Researcher: The target is a DUF6504 domain-containing protein from unclassified Anaerolineae, possibly just one domain of it, and the binder is a 75-residue minibinder.

Target: MTSVEYRELVTVVPLTCGKLPLEFTWRGRRHRVRSVESFHTETKSHRNGVIQRRFFRLRTASGMRCLLSQEVERETWHLEKVLINQGGVR

Starting binder: MARREEVVIIDVERFLEFMREFTPDDELAEAVLRAFEKRANSPDLSPDTRELLRMIIEVFREEWEEVRRRRRAAQ

What does the site look like?

Modeller: The target offers strand residues L22, R32, R34 to T41 and F56, along with loop residues L15, T16, C17, K19, L20 and V33. The binder meets them with an early loop, the start of helix 1 and a face of helix 3. All structures and outcomes here come from a structure prediction model, and none is measured in an assay. Each candidate is compared with the parent, meaning the best design up to that point.

Researcher: What does D48A do in the binder's helix 3?

Modeller: It is computed to be unfavorable, so the parent stays. The aspartate lies against the target's F39 and H40 and hydrogen bonds to T41, including its backbone. With alanine, the model cannot place the binder reliably. A methyl group accepts no hydrogen bonds, which suggests that the starting design depends on this polar anchor.

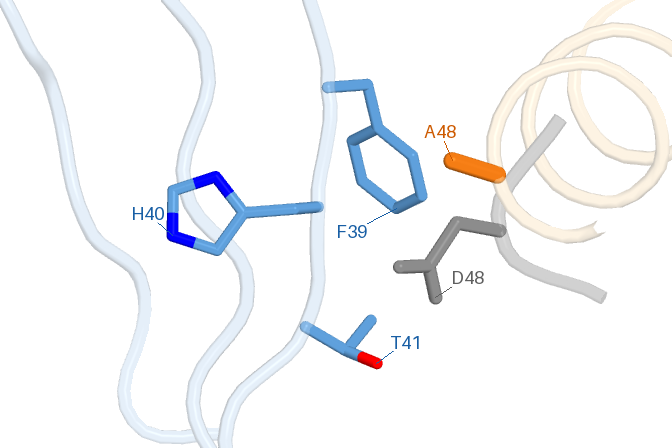
D48A is shown near the target's F39, H40 and T41, with the old side chain gray, the new one orange and target residues blue. Throughout, dashed lines are the polar contacts of just the one model drawn; the text counts only contacts that most of the models share.

Researcher: How about E5H and I9Y in the loop, together with E51D in helix 3?

Modeller: The combination is computed to be neutral and is not kept. Binder position 5 loses its contact with the target's H40, while Y9 keeps the isoleucine's contact with E37 and adds S35. The shorter D51 still rests on the target's F39 and forms the salt bridge to R54. Small gains and losses may cancel, but this candidate cannot separate them.

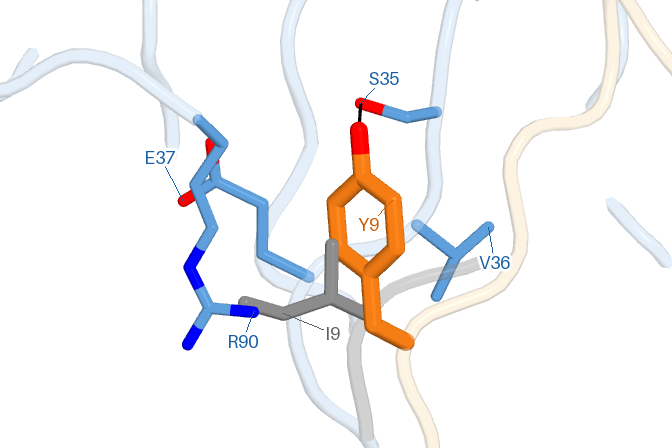
I9Y is shown with the target's S35, V36, E37 and R90.

Researcher: And E13Y, in helix 1?

Modeller: This is also computed to be neutral, leaving the parent unchanged. The glutamate pairs with the target's R32, and both lies against R34 and shares a backbone hydrogen bond with it. Tyrosine instead contacts the target's L15, P21, V33, S35 and V36, and hydrogen bonds to the P21 backbone. The binder's V59 gains contact with L15 and its E63 bonds to T16, but its V12 loses a backbone bond to R34. It looks like an even trade of strand pairing and charge for packing.

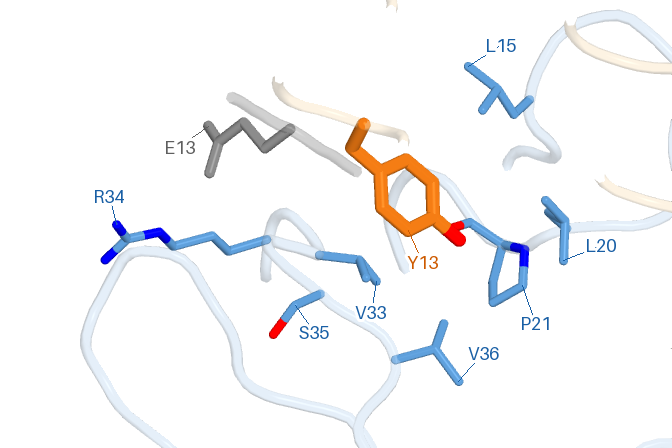
E13Y is shown with the target's L15, L20, P21, V33, R34, S35 and V36.

Researcher: What happens with E51G?

Modeller: E51G is computed to be unfavorable and is dropped. The glutamate's contact with the target's F39 and its salt bridge to R54 need a side chain, and with glycine no dependable binding mode emerges. Aspartate preserves both in the earlier combination, so an acid here seems useful. Glycine may also loosen the helix.

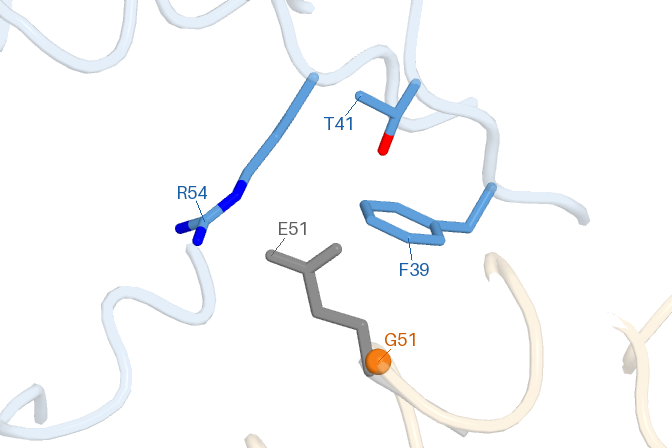
E51G is shown with the target's F39, T41 and R54.

Researcher: Next door, what about L52A?

Modeller: The mutation is computed to be unfavorable, and the parent stands. The leucine nestles against the target's V36 and F39, whereas the alanine version has no trustworthy placement. Alanine is probably too short to cover that hydrophobic patch.

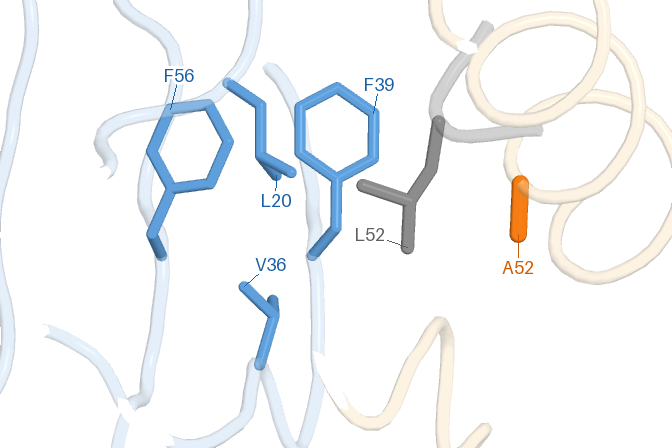
L52A is shown with the target's L20, V36, F39 and F56.

Researcher: How does M55F fare, further along helix 3?

Modeller: It is computed to be favorable and becomes the parent. Methionine contacts the target's K19, L20, F39, R54 and F56, and phenylalanine keeps all but R54. A rigid ring plausibly fits this largely hydrophobic, aromatic surface better than a flexible chain does.

The binder also shifts. Its V12, F15 and L16 now press against the target's R34, L20 and L15, respectively, while its E13 lets go of R34 and its D48 leaves F39. Some of the benefit may come from this new seating of helix 1.

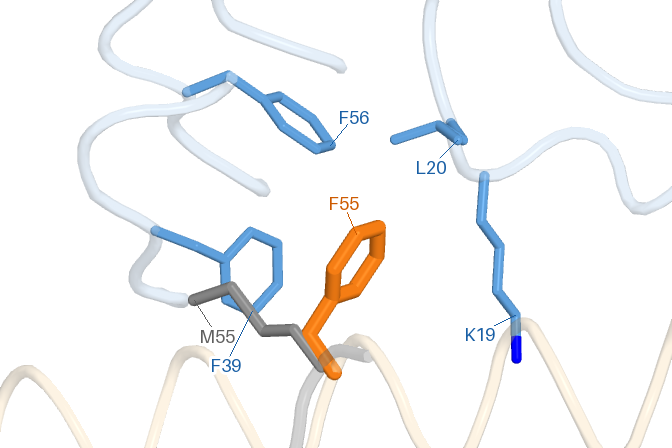
M55F is shown with the target's K19, L20, F39 and F56, with the old binder laid onto the new pose.

Researcher: What of V8A and D11H in the loop, with E58Q in helix 3?

Modeller: Together they are computed to be neutral, so the M55F parent remains. Binder position 8 only grazes the target's strand around E37 with either residue, and position 11 likewise only skims R34 and S35. Q58 still lies against the target's K19 but lacks the glutamate's salt bridge. That charge pair appears dispensable, at least in this combination.

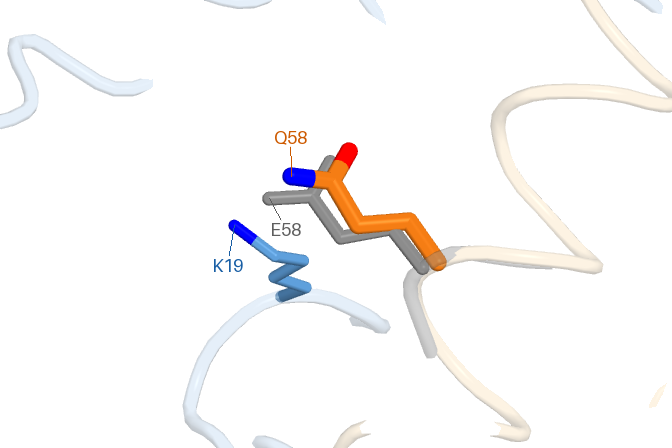
E58Q is shown with the target's K19.

Researcher: One helical turn on, what does E62I do?

Modeller: That mutation is computed to be unfavorable and is not carried forward. Both glutamate and isoleucine contact the target's C17 and K19, but only glutamate forms a salt bridge with the lysine. Since the packing partners are the same, the lost charge is the likely cost.

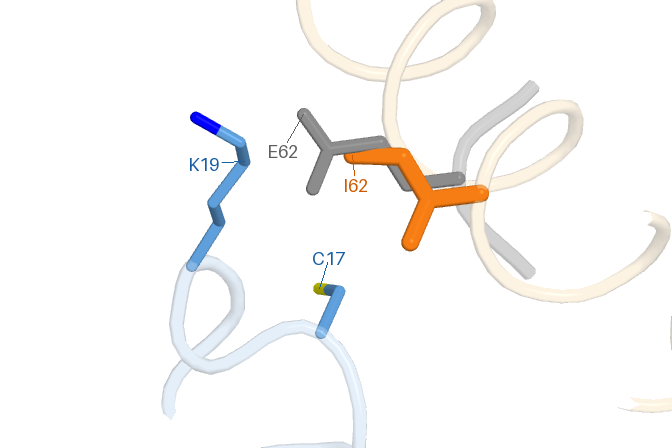
E62I is shown with the target's C17 and K19.

Researcher: Returning to position 52, what about L52Q?

Modeller: It is computed to be unfavorable, and leucine stays. In this parent the leucine only brushes the target's V36, E37 and F39, and glutamine brushes E37, S38 and F39. The larger changes are elsewhere. The binder's E6 gains a salt bridge to R65, and its I9 gains packing and a backbone bond with V36. However, its F15 loses the target's L20, and its L16 loses L15 and L22. I infer that leucine helps seat the binder so that helix 1 reaches those leucines.

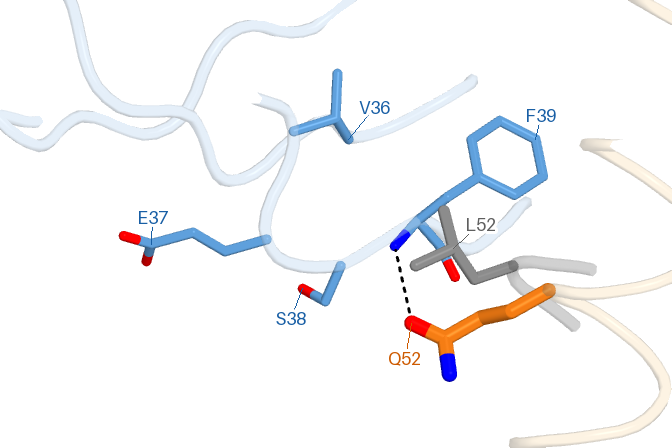
L52Q is shown with the target's V36, E37, S38 and F39.

Researcher: And V59W, also in helix 3?

Modeller: V59W is computed to be strongly unfavorable and is discarded. Valine sits against the target's C17, and with tryptophan the model finds no convincing complex. The bulky indole probably has too little room beside that loop.

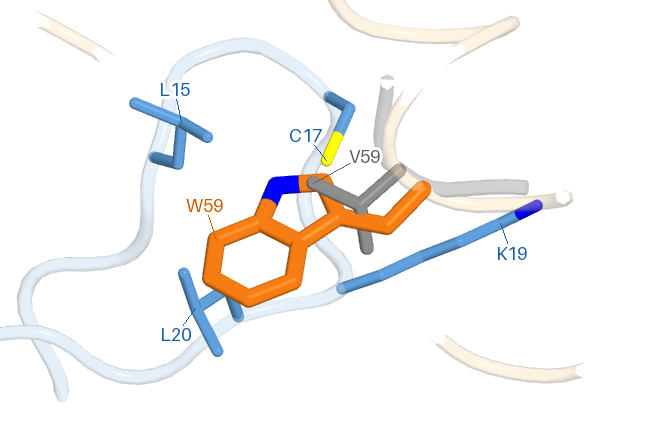
V59W is shown with the target's L15, C17, K19 and L20, with the variant laid onto the earlier design's pose.

Researcher: What does E65A do, later in the same helix?

Modeller: It is computed to be favorable, and this candidate takes over as the parent. Neither glutamate nor alanine makes a lasting contact with the target, so the contacts do not explain the result. Alanine might stabilize the helix or relieve repulsion among nearby acids, but that is conjecture.

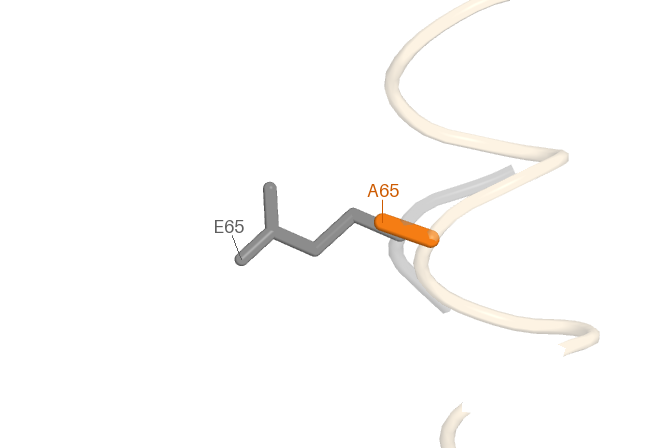
E65A is shown, with no target residue close enough to be drawn.

Researcher: How does E51Y compare with that parent?

Modeller: The change is computed to be strongly unfavorable, so E51 is retained. The glutamate now lies against the target's F39 and H40 and hydrogen bonds to the T41 backbone. With tyrosine, the binder's position becomes uncertain. The ring may crowd the strand and fail to reproduce the carboxylate's bond. Taken with the glycine and aspartate results, this points to a modestly sized acid.

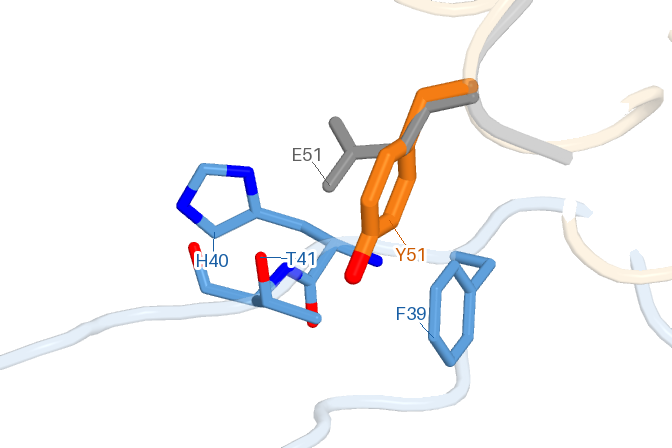
E51Y is shown with the target's F39, H40 and T41, with the variant laid onto the earlier design's pose.

Researcher: What about A2S and D11E in the loop, along with E62D?

Modeller: This set is computed to be favorable, and all three enter the parent. Binder position 2 stays clear of the target. D11 forms a salt bridge to the target's R34 in the outgoing parent, and E11 preserves it. D62 keeps the contact with C17 and the salt bridge to K19, though both it and the binder's E58 stop packing against that lysine. The charge pairs survive the changes in length, but no new contact explains the gain, and no single mutation can take the credit.

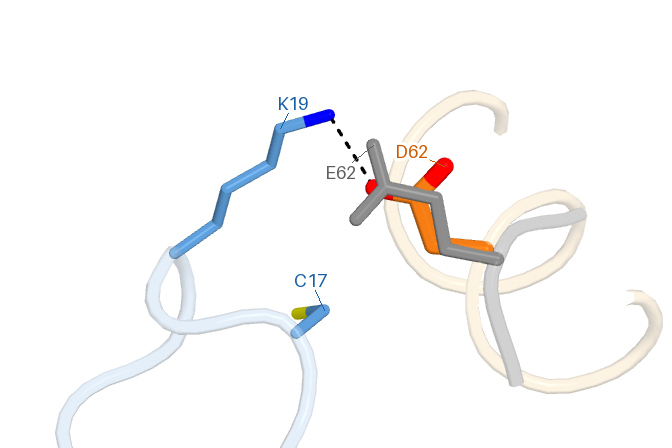
E62D is shown with the target's C17 and K19.

Researcher: What follows from E11P?

Modeller: Proline there is computed to be unfavorable, and the parent keeps E11. The salt bridge to the target's R34 disappears, leaving only glancing contact with R34 and S35, although the binder's V12 gains contact with S35. Lost charge may contribute, but histidine is tolerated in an earlier combination, where that bridge is absent. Proline's constraint on the backbone beside the paired strand could therefore matter too.

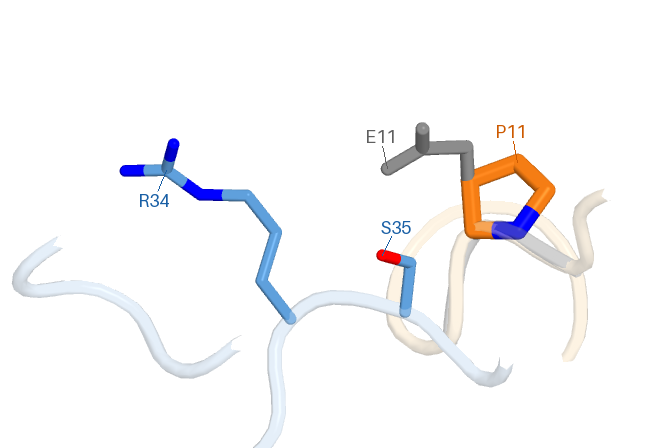
E11P is shown with the target's R34 and S35.

Researcher: How do I9V, E13A and E63R do together, in the loop, helix 1 and helix 3?

Modeller: They are computed to be strongly unfavorable, and none is kept. In the parent, I9 rests on the target's E37, E13 is only just in reach of R32, and E63 skims L15 and T16. The variant cannot be placed with any certainty. Removing acids and adding arginine may be a poor match for a site bearing K19, R32 and R34, but these modest contacts do not identify a cause.

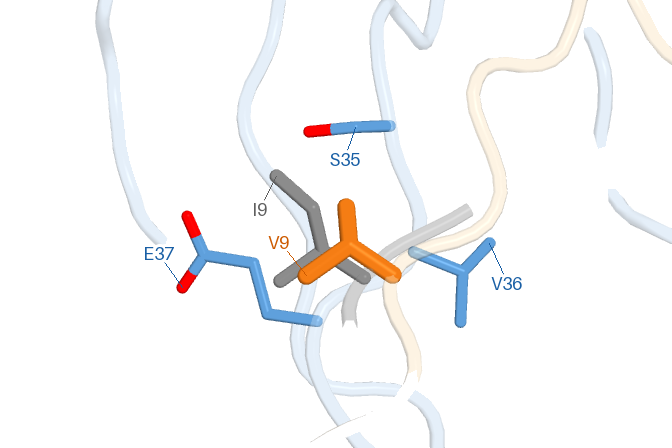
I9V is shown with the target's S35, V36 and E37.

Researcher: And F15V in helix 1, with L52R and F55L?

Modeller: This candidate is computed to be strongly unfavorable, so the parent holds. The binder's F15 contacts the target's L20, its L52 lightly meets the strand from V36 to F39, and its F55 covers K19, L20, F39 and F56. After the mutations, no reliable arrangement is found. Shrinking both rings and placing a charge beside them plausibly disrupts the hydrophobic center, though the blame cannot be divided.

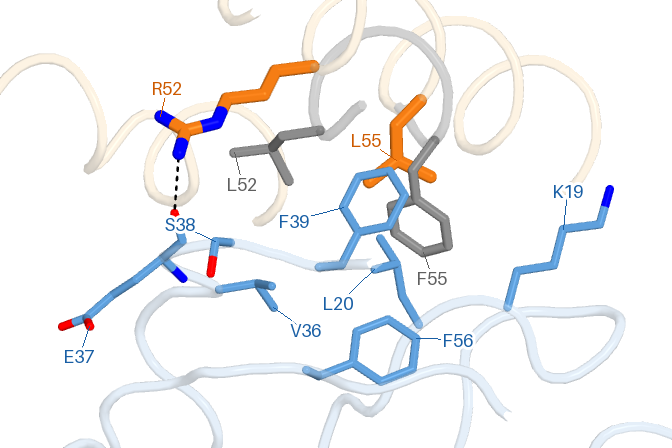
F55L and L52R are shown with the target's K19, L20, V36, E37, S38, F39 and F56.

Researcher: What does I10L do in the loop?

Modeller: It is computed to be favorable and gives the new parent. Isoleucine shares a backbone hydrogen bond with the target's V36, and leucine keeps that bond while also packing against the valine. The binder's F15 loses contact with the target's L20. Leucine branches farther from the backbone, which may let it reach V36 without disturbing the strand pairing.

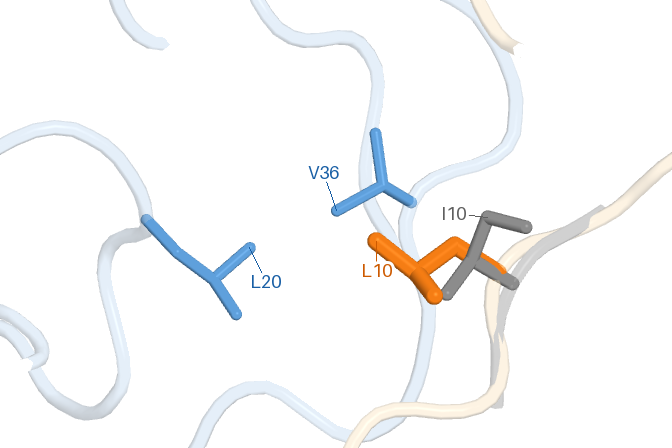
I10L is shown with the target's L20 and V36.

Researcher: Which design comes out best overall?

Modeller: The I10L candidate, which carries A2S, I10L, D11E, M55F, E62D and E65A. It is computed to be far more favorable than the start, with a confidently predicted interface.

Final binder: MSRREEVVILEVERFLEFMREFTPDDELAEAVLRAFEKRANSPDLSPDTRELLRFIIEVFRDEWAEVRRRRRAAQ

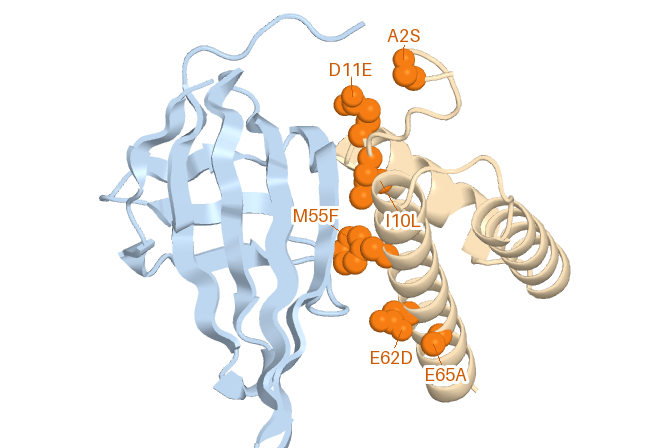
The whole final complex is shown with the target pale blue, the binder pale orange and side chains that differ from the start as orange spheres.

Researcher: So what does this target want from a binder?

Modeller: The predictions favor backbone pairing from binder positions 10 and 12 to the target's V36 and R34, with leucine at 10 and valine at 12 adding packing. They favor phenylalanine at 55 against the target's K19, L20, F39 and F56, supported by leucine at 52 and a compact side chain at 59, while the binder's L16 meets the target's L15.

Around that center, they favor an acid at 51 by the target's F39 to T41, and another at 62 for K19. The binder's E58 also pairs with K19, though it seems less essential, and its E66 rests on T16. Aspartate at 48 matters in the starting pose, and alanine is preferred at 65, away from the interface.

The changes to avoid, by these predictions, are proline at 11, alanine at 48, glycine or tyrosine at 51, small or polar residues at 52, tryptophan at 59 and a hydrophobic replacement for the acid at 62.